The target was the bacterial TdcF protein.

Its sequence: MVFISGQLPINPATGEMPEGVSAQTEQSLKNLEAILNEAGCTFDNVVKSTCYLADMSYFGEMNAVYGKYFKGDYPARAAFAVKELPKKALVEIEMIAAK

The starting antibody Fv, numbered sequentially along each of its VH and VL chains: VH: EVQLVQSGAEVKKPGASVKVSCKASGYTSTEYWIYWVRQAPGQGLEWIGEIRVKNGDANFNEKFKSRATLTVDTSTSTAYLELSSLRSEDTAVYYCARGSNLSYWGQGTLVTVSS VL: DIQMTQSPSSLSASVGDRVTITCKASQNVDQYLAWFQQKPGKAPKGLIYSTSNLQSGVPSRFSGSGSGTDFTLTISSLQPEDFATYYCQQDLFSPDTFGQGTKVEIK

Backbone model:
Amino acid sequence: MVFISGQLPINPATGEMPEGVSAQTEQSLKNLEAILNEAGCTFDNVVKSTCYLADMSYFGEMNAVYGKYFKGDYPARAAFAVKELPKKALVEIEMIAAK
Amino acid sequence: EVQLVQSGAEVKKPGASVKVSCKASGYTSTEYWIYWVRQAPGQGLEWIGEIRVKNGDANFNEKFKSRATLTVDTSTSTAYLELSSLRSEDTAVYYCARGSNLSYWGQGTLVTVSS
Amino acid sequence: DIQMTQSPSSLSASVGDRVTITCKASQNVDQYLAWFQQKPGKAPKGLIYSTSNLQSGVPSRFSGSGSGTDFTLTISSLQPEDFATYYCQQDLFSPDTFGQGTKVEIK
Repeated sequence: MVFISGQLPINPATGEMPEGVSAQTEQSLKNLEAILNEAGCTFDNVVKSTCYLADMSYFGEMNAVYGKYFKGDYPARAAFAVKELPKKALVEIEMIAAK
Repeated sequence: EVQLVQSGAEVKKPGASVKVSCKASGYTSTEYWIYWVRQAPGQGLEWIGEIRVKNGDANFNEKFKSRATLTVDTSTSTAYLELSSLRSEDTAVYYCARGSNLSYWGQGTLVTVSS
Repeated sequence: DIQMTQSPSSLSASVGDRVTITCKASQNVDQYLAWFQQKPGKAPKGLIYSTSNLQSGVPSRFSGSGSGTDFTLTISSLQPEDFATYYCQQDLFSPDTFGQGTKVEIK
């Protein structure tokens, strides 16, 4: 069982967050992908994800990007808005993987 | 290229208000924050507040909350800081900034409050 | 609000010196600590984000370390262009807060 901390949408090469919900979701998922791959996993191994949003109005844009990363079975997921995220992020995603 | 251009220097009397503008150029998304920071002569940096351009949500340092107003005009890509009931200790250079690590700064606007 | 306290308030140093500036947060800010450089008449410039990561274009003589409440900016070999005031900033909790600054002057 691999527990992956929530990934802020910070580009590790530049230290900047891309602007916009879609770009931030893409960055968070790329950060998650790097961690998954280092652990010998892919998104197919993900059994649980939690998507934190700065506002529920961002759900559609987040979900459109999120869906691209799963090709079959989707993990169990919670998604909800929070009062604020670190560094004024619009999205943060955490995951648990097995195998 | 992202640029932040601020309005010119202002001289005000105690009790007046000032409105500083910060025009963003270069791009396109409204999914960002404009931060406002000031610096009194010979002093350090003091965060005033921030505003989300897309929807106008703002957060304030409690010190300024009763006197500061943050607004945006998305049609002109311009953010505004208005500070009311000015005192001599409000004399400072006022900066706007953008980017998650405050990577882009305006040139600063000197506001002088004197009787 | 989280108070950020820098030490020293000022220092005098020569070109080639190793300079160390400390920053203490009144609460745990994890790794969300940045360093800025400011020269007279100019806006601040970002140096370091998330404790130890250099901003693009910042020389490798700058480094940051620490965690939680205690943080350090180090300049390994001071250069003429490094005479400036340095600020730490936490950006985990709203409102973001800055240290009072450390002025590095030529000896």

Every structure and every change in binding described here came from computation, not from measurement.

## Candidate 1: VH R52F

We began in the binder's CDR-H2 with VH R52F, which replaced an arginine that only grazed the target's Tyr58. One would have expected this variant, from the predictions, to bind far more tightly than the starting design.

The phenylalanine packed against the target's Leu90, so an aromatic ring probably suited this hydrophobic spot better than a flexible, charged chain. Elsewhere, VH Glu31 gained hydrogen bonds to the target backbone at Gly20 and Val21, and VH Tyr35 settled against the target's Lys88. This candidate became the parent sequence, the base for further mutations.

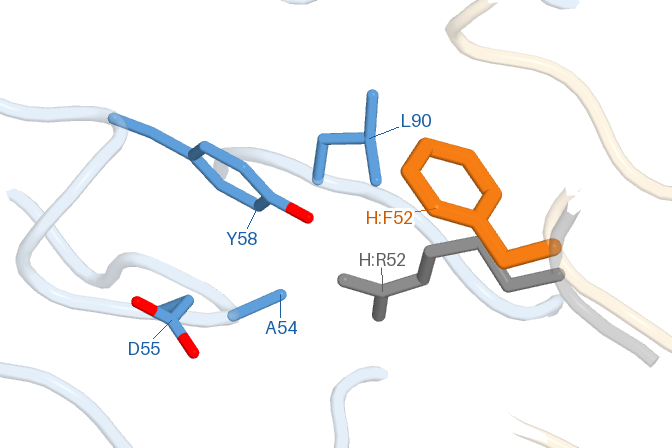
VH R52F is shown with the old side chain in gray, the new one in orange, and the target's Ala54, Asp55, Tyr58 and Leu90 in blue. Dashes in these pictures mark polar contacts in a single prediction; some don't hold up in repeat predictions, and the text doesn't count them.

## Candidate 2: VL N53L

Over in CDR-L2, VL N53L replaced an asparagine that had no lasting contact with the target. In this mutant, predicted binding was roughly preserved.

The leucine brushed the target loop from Pro12 to Gly15, while VH Ser100, Asn101 and Ser103 lost hydrogen bonds to the target's Glu16. Either gains and losses cancelled, or neither was worth much. The parent sequence stayed as it was.

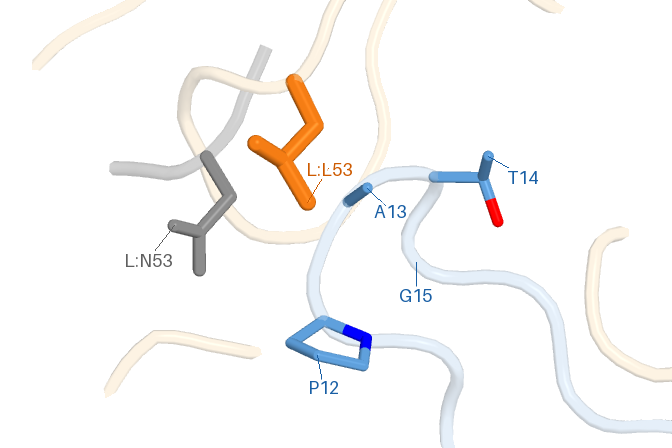
VL N53L is shown beside the target's Pro12, Ala13, Thr14 and Gly15.

## Candidate 3: VH S100W, VH N101W and VL D91H

Here the binder was altered by VH S100W and N101W in CDR-H3, and VL D91H in CDR-L3. The serine had hydrogen-bonded to the target's Glu16 and Met17, and the asparagine to its Gly15, Glu16 and Lys87. The aspartate had formed a salt bridge with that same lysine. The binder's modelled grip was thereby greatly loosened.

None of the new residues could be placed reliably. Bulky rings may have overcrowded a closely fitted polar region, but we could not assign the blame to any one mutation. All three were dropped.

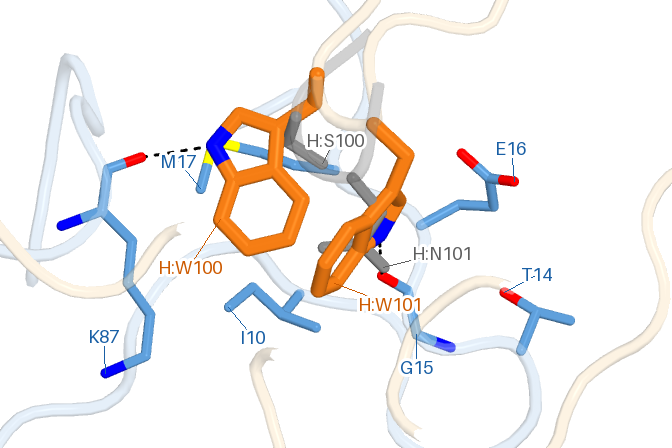
VH S100W and N101W are shown with the target's Ile10, Thr14 to Met17, and Lys87.

## Candidate 4: VH F52Y

Back in CDR-H2, it was VH F52Y that was evaluated, adding a hydroxyl to the ring that lay against the target's Leu90. The result was predicted to be a looser binder than the parent sequence.

The tyrosine still reached that leucine, and VL Tyr49 gained hydrogen bonds to the target backbone. However, VH Trp33 and Tyr35 came away from the target's Lys88, and VL Tyr32 from its Pro86. Perhaps accommodating a polar group beside a hydrophobic patch shifted the fit. Phenylalanine stayed.

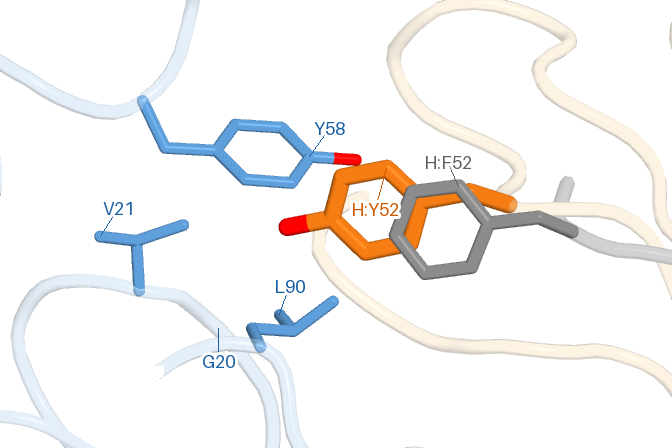
VH F52Y is shown among the target's Gly20, Val21, Tyr58 and Leu90.

## Candidate 5: VH Y32D

VH Y32D, in CDR-H1, replaced a tyrosine that rested against the target's Glu19. The variant's computed affinity decreased sharply.

The aspartate put a negative charge beside that glutamate, which also lost its salt bridge with VH Arg98. Repulsion and the missing ring were the likely causes, and new hydrogen bonds elsewhere did not compensate. The mutation was discarded.

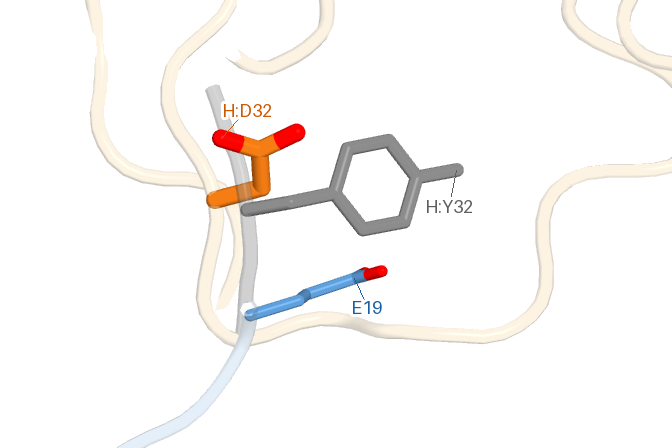
VH Y32D is shown next to the target's Glu19.

## Candidate 6: VH S100G

VH S100G removed a CDR-H3 side chain that lay against the target's Met17 and hydrogen-bonded both to that residue's backbone and to neighbouring Glu16. The mutation was a large loss for predicted binding.

The modelling gave no dependable placement for the glycine, so there were no contacts to explain this. Losing the hydroxyl, and making the loop more flexible, could both have contributed. The parent sequence kept its serine.

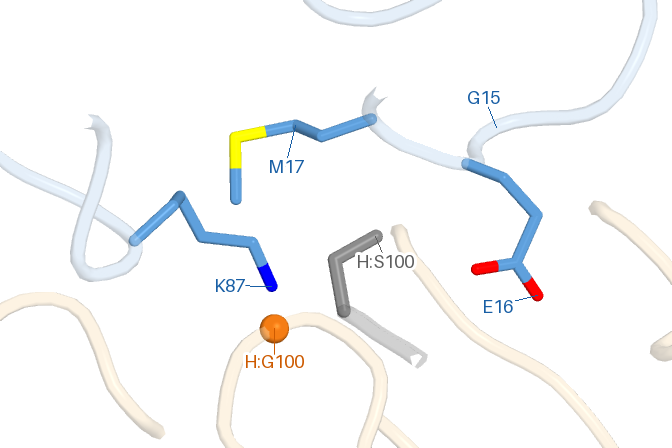
VH S100G is shown with the target's Gly15, Glu16, Met17 and Lys87.

## Candidate 7: VH S100A, VL Q55S and VL D96S

The same serine changed in VH S100A, together with VL Q55S in CDR-L2 and VL D96S in CDR-L3. The glutamine had skimmed the target's Thr14 and Glu16, and the aspartate had made a salt bridge with its Lys88. One would have expected this variant to bind more weakly than the parent sequence.

The alanine still touched the target's Met17 but made no hydrogen bonds, and neither new serine held a contact. The missing hydroxyl and the missing salt bridge were both plausible causes, which this candidate could not separate. Nothing was carried forward.

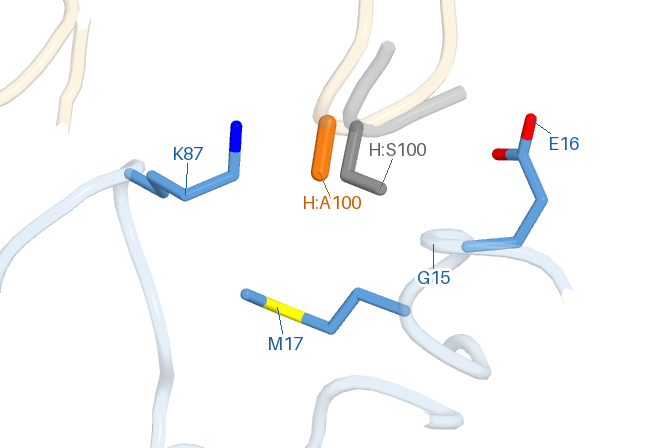
VH S100A is shown near the target's Gly15, Glu16, Met17 and Lys87.

## Candidate 8: VL Y49N, N53L and Q55E

This candidate combined VL Y49N in the framework with VL N53L and Q55E in CDR-L2. The tyrosine had leaned on the target's Gly15, the asparagine had made no stable contact, and the glutamine had lightly touched the target's Thr14 and Glu16. In this mutant, predicted binding was enhanced.

VL Asn49 kept the glycine contact and added a hydrogen bond to the backbone of the target's Thr14. VL Leu53 brushed the same loop, while VL Glu55 sat near the like-charged Glu16 of the target. Farther away, VH Lys54 gained a salt bridge with the target's Glu61, VH Asp57 approached its Asp55, and CDR-H3 lost contacts with its Glu16.

The new hydrogen bond was an attractive explanation, since a small amide suits exposed backbone and VL N53L alone had changed little. Still, the credit belonged to the three together, and all entered the parent sequence.

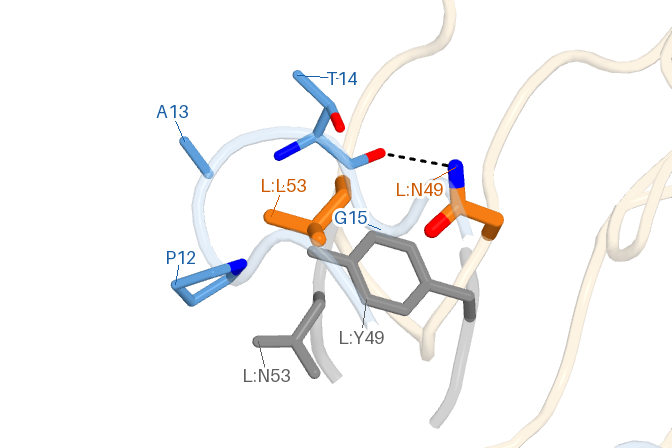
VL Y49N and N53L are shown along the target's Pro12, Ala13, Thr14 and Gly15.

## Candidate 9: VH S103Y, VL Y32E and VL S94Y

The binder was next altered by VH S103Y in CDR-H3, VL Y32E in CDR-L1 and VL S94Y in CDR-L3. VH Ser103 had no consistent partner by then, VL Tyr32 lay against the target's Lys87, and VL Ser94 hydrogen-bonded to the target's Glu84 and Lys88. The predicted grip became much looser.

VH Tyr103 touched the target's Glu16, and VL Tyr94 kept the serine's partners but only through packing. VL Glu32 formed a salt bridge with the target's Lys87, which lost its hydrogen bond to VH Asn101. Apparently, extra packing and a new charge pair did not repay the lost hydrogen bonds, although the individual effects were unresolved. The set was dropped.

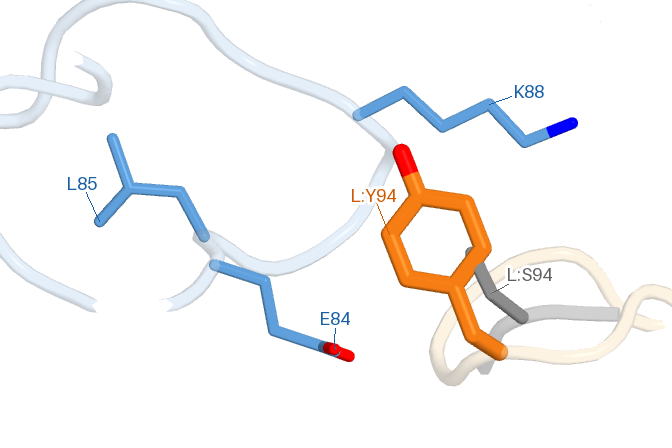
VL S94Y is shown with the target's Glu84, Leu85 and Lys88.

## Candidate 10: VH T28R, R98L and N101H

Then it was VH T28R in CDR-H1, with VH R98L and N101H in CDR-H3, that was evaluated. The threonine had no regular contact, the arginine had a salt bridge with the target's Glu19, and the asparagine hydrogen-bonded to the target's Gly15 backbone and Lys87. The result was computed to be a far looser binder than the parent sequence.

Neither VH Arg28 nor VH Leu98 engaged the target. The histidine kept the backbone bond and packed against the target's Gly15 and Glu16, but let go of the lysine. Depriving two charged target residues of a partner probably mattered. The parent sequence was unchanged.

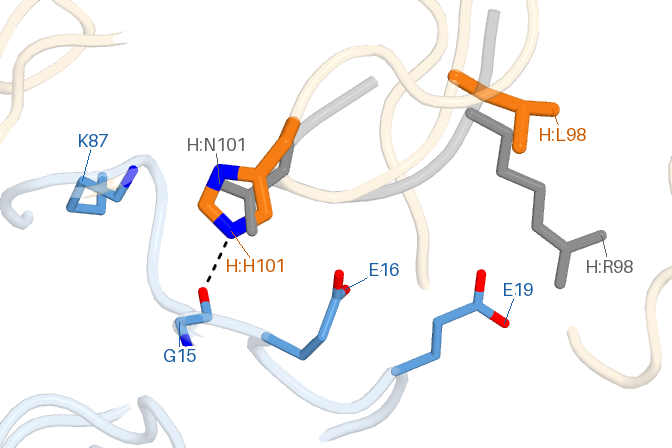
VH N101H and R98L are shown with the target's Gly15, Glu16, Glu19 and Lys87.

## Candidate 11: VL Q31D

VL Q31D changed a CDR-L1 glutamine that made no sustained contact with the target. The variant's predicted affinity increased.

The aspartate made none either, so direct contacts did not explain the gain. Its neighbour VL Tyr32, however, now packed against the target's Leu8 and Pro86, and VL Leu92 formed a backbone-to-backbone hydrogen bond with the target's Lys87. The mutation may have settled the loop, or offered long-range attraction to the target's lysines. It joined the parent sequence.

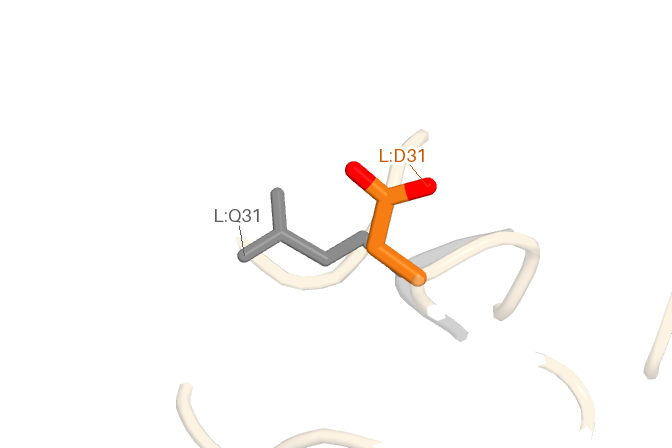
VL Q31D is shown with no target residue close enough to be drawn.

## Candidate 12: VH N101W

VH N101W now came alone, replacing the CDR-H3 asparagine that linked the target's Gly15 backbone and Lys87. It was a loss for modelled binding.

The tryptophan kept the backbone hydrogen bond but merely lay against the lysine, and VL Tyr32 and Leu92 lost touch with the target's Pro86. An amide can both donate and accept hydrogen bonds, whereas the indole nitrogen only donates. Histidine had also missed the lysine, so asparagine's size and geometry probably mattered too. The asparagine was retained.

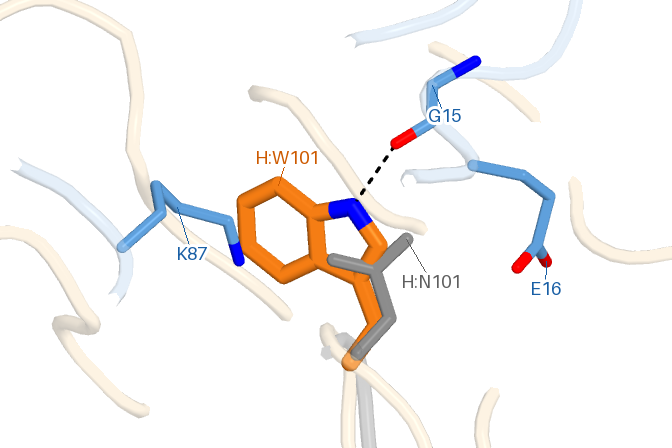
VH N101W is shown beside the target's Gly15, Glu16 and Lys87.

## Candidate 13: VL D96N

In CDR-L3, VL D96N neutralized the aspartate that formed a salt bridge with the target's Lys88. One would have expected the variant to bind about as tightly as the parent sequence.

The asparagine hydrogen-bonded to the same lysine. A neutral polar partner therefore seemed sufficient, perhaps because VH Glu50 already supplied a countercharge. The parent sequence kept the aspartate.

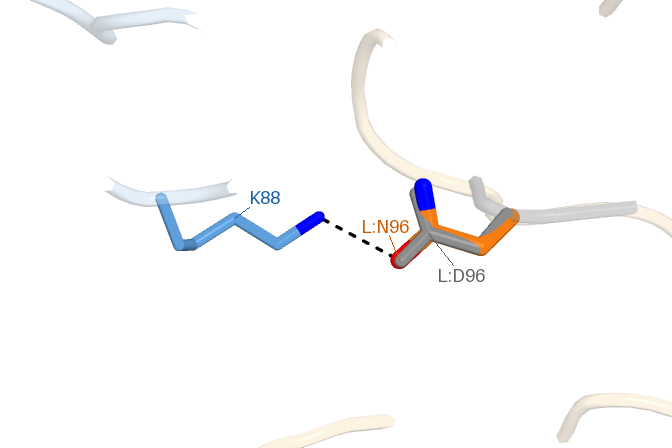
VL D96N is shown with the target's Lys88.

## Candidate 14: VL N49L

VL N49L replaced the framework asparagine that touched the target's Gly15 and hydrogen-bonded to its Thr14 backbone. In this mutant, predicted binding was greatly diminished.

Leucine, similar in size, preserved the packing but could not make the bond. Hydrogen bonds from VL Leu92 and Ser94 to the target's Lys87 and Lys88, respectively, also disappeared. This suggested that the polar link helped to seat the wider VL surface. The mutation was not kept.

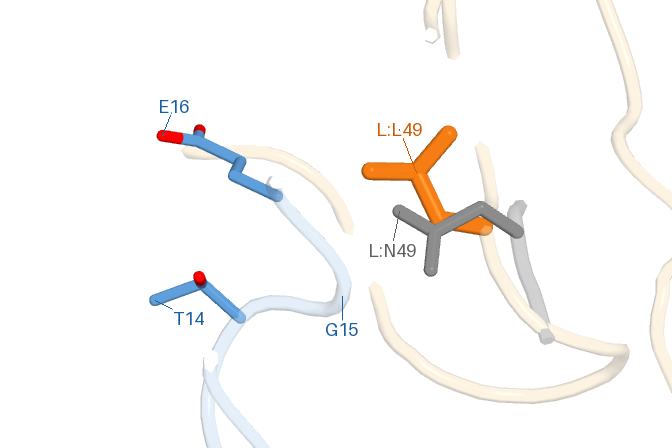
VL N49L is shown near the target's Thr14, Gly15 and Glu16.

## Candidate 15: VL N49Y, F93L and D96L

The binder was altered by VL N49Y, restoring the framework tyrosine, and by VL F93L and D96L in CDR-L3. The asparagine had held the target's Thr14 and Gly15, the phenylalanine had grazed its Glu84 and Lys88, and the aspartate had paired with that lysine. The computed grip was thereby loosened severely.

The tyrosine packed against both of the asparagine's partners, but its hydrogen bond went to the target's Gly15 backbone. VL Leu93 touched the target's Glu84, and VL Leu96 found no steady partner. Losing both the threonine bond and a polar partner for the lysine was a plausible cause, though neither was isolated here. None of these mutations was kept.

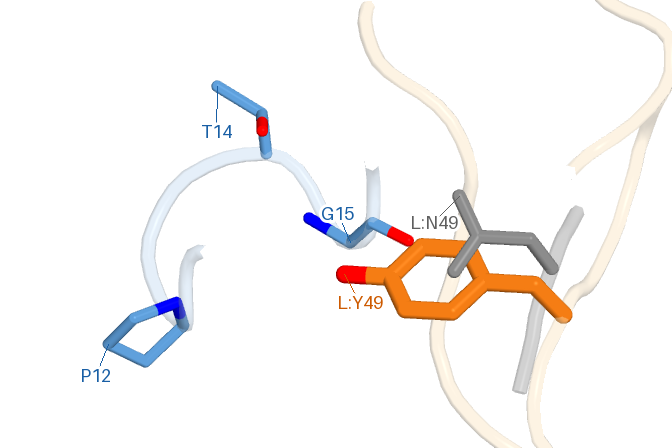
VL N49Y is shown with the target's Pro12, Thr14 and Gly15.

## What the predictions favored

The best design overall was candidate 11, carrying VH R52F and VL Q31D, Y49N, N53L and Q55E. Its interface was modelled with confidence, and it was predicted to bind far better than the starting design.

Its sequence: VH: EVQLVQSGAEVKKPGASVKVSCKASGYTSTEYWIYWVRQAPGQGLEWIGEIFVKNGDANFNEKFKSRATLTVDTSTSTAYLELSSLRSEDTAVYYCARGSNLSYWGQGTLVTVSS VL: DIQMTQSPSSLSASVGDRVTITCKASQNVDDYLAWFQQKPGKAPKGLINSTSLLESGVPSRFSGSGSGTDFTLTISSLQPEDFATYYCQQDLFSPDTFGQGTKVEIK

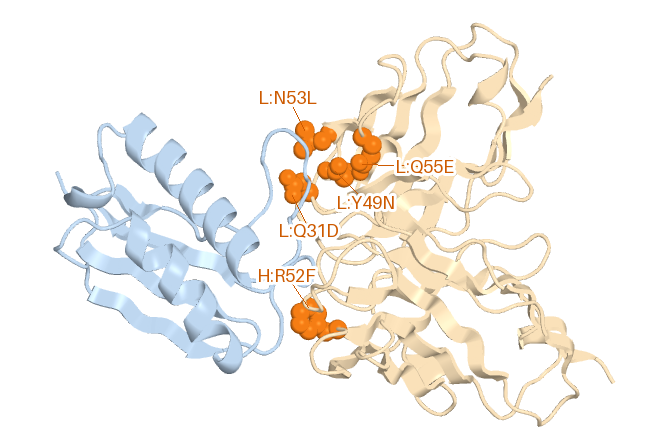
The whole final complex is shown with the target in pale blue, the binder in pale orange, and the side chains that differ from the start as orange spheres.

So what did this target want? Along its loop from Thr14 to Met17, the predictions favored small polar side chains that could hydrogen-bond to backbone: VL Asn49, VH Ser100 and VH Asn101. Bonds to the target's Glu16 seemed more dispensable. Its Glu19 was best served by the ring of VH Tyr32 and the positive charge of VH Arg98, and its Leu90 by a plain aromatic ring, VH Phe52.

Around the target's two lysines, the favored design combined acidic, polar and aromatic partners. VL Asp91, VL Tyr32 and VH Asn101 met the target's Lys87. VH Glu50, Trp33 and Tyr35 surrounded its Lys88, along with VL Ser94 and either aspartate or asparagine at VL position 96. Just outside the interface, aspartate was preferred to glutamine at VL position 31.

The predictions argued against an acid at VH position 32, an added hydroxyl on VH Phe52, glycine at VH position 100, bulky rings at VH position 101, and leucine at VL position 49. Across these candidates, they generally favored keeping a well-placed hydrogen bond over trading it for more bulk.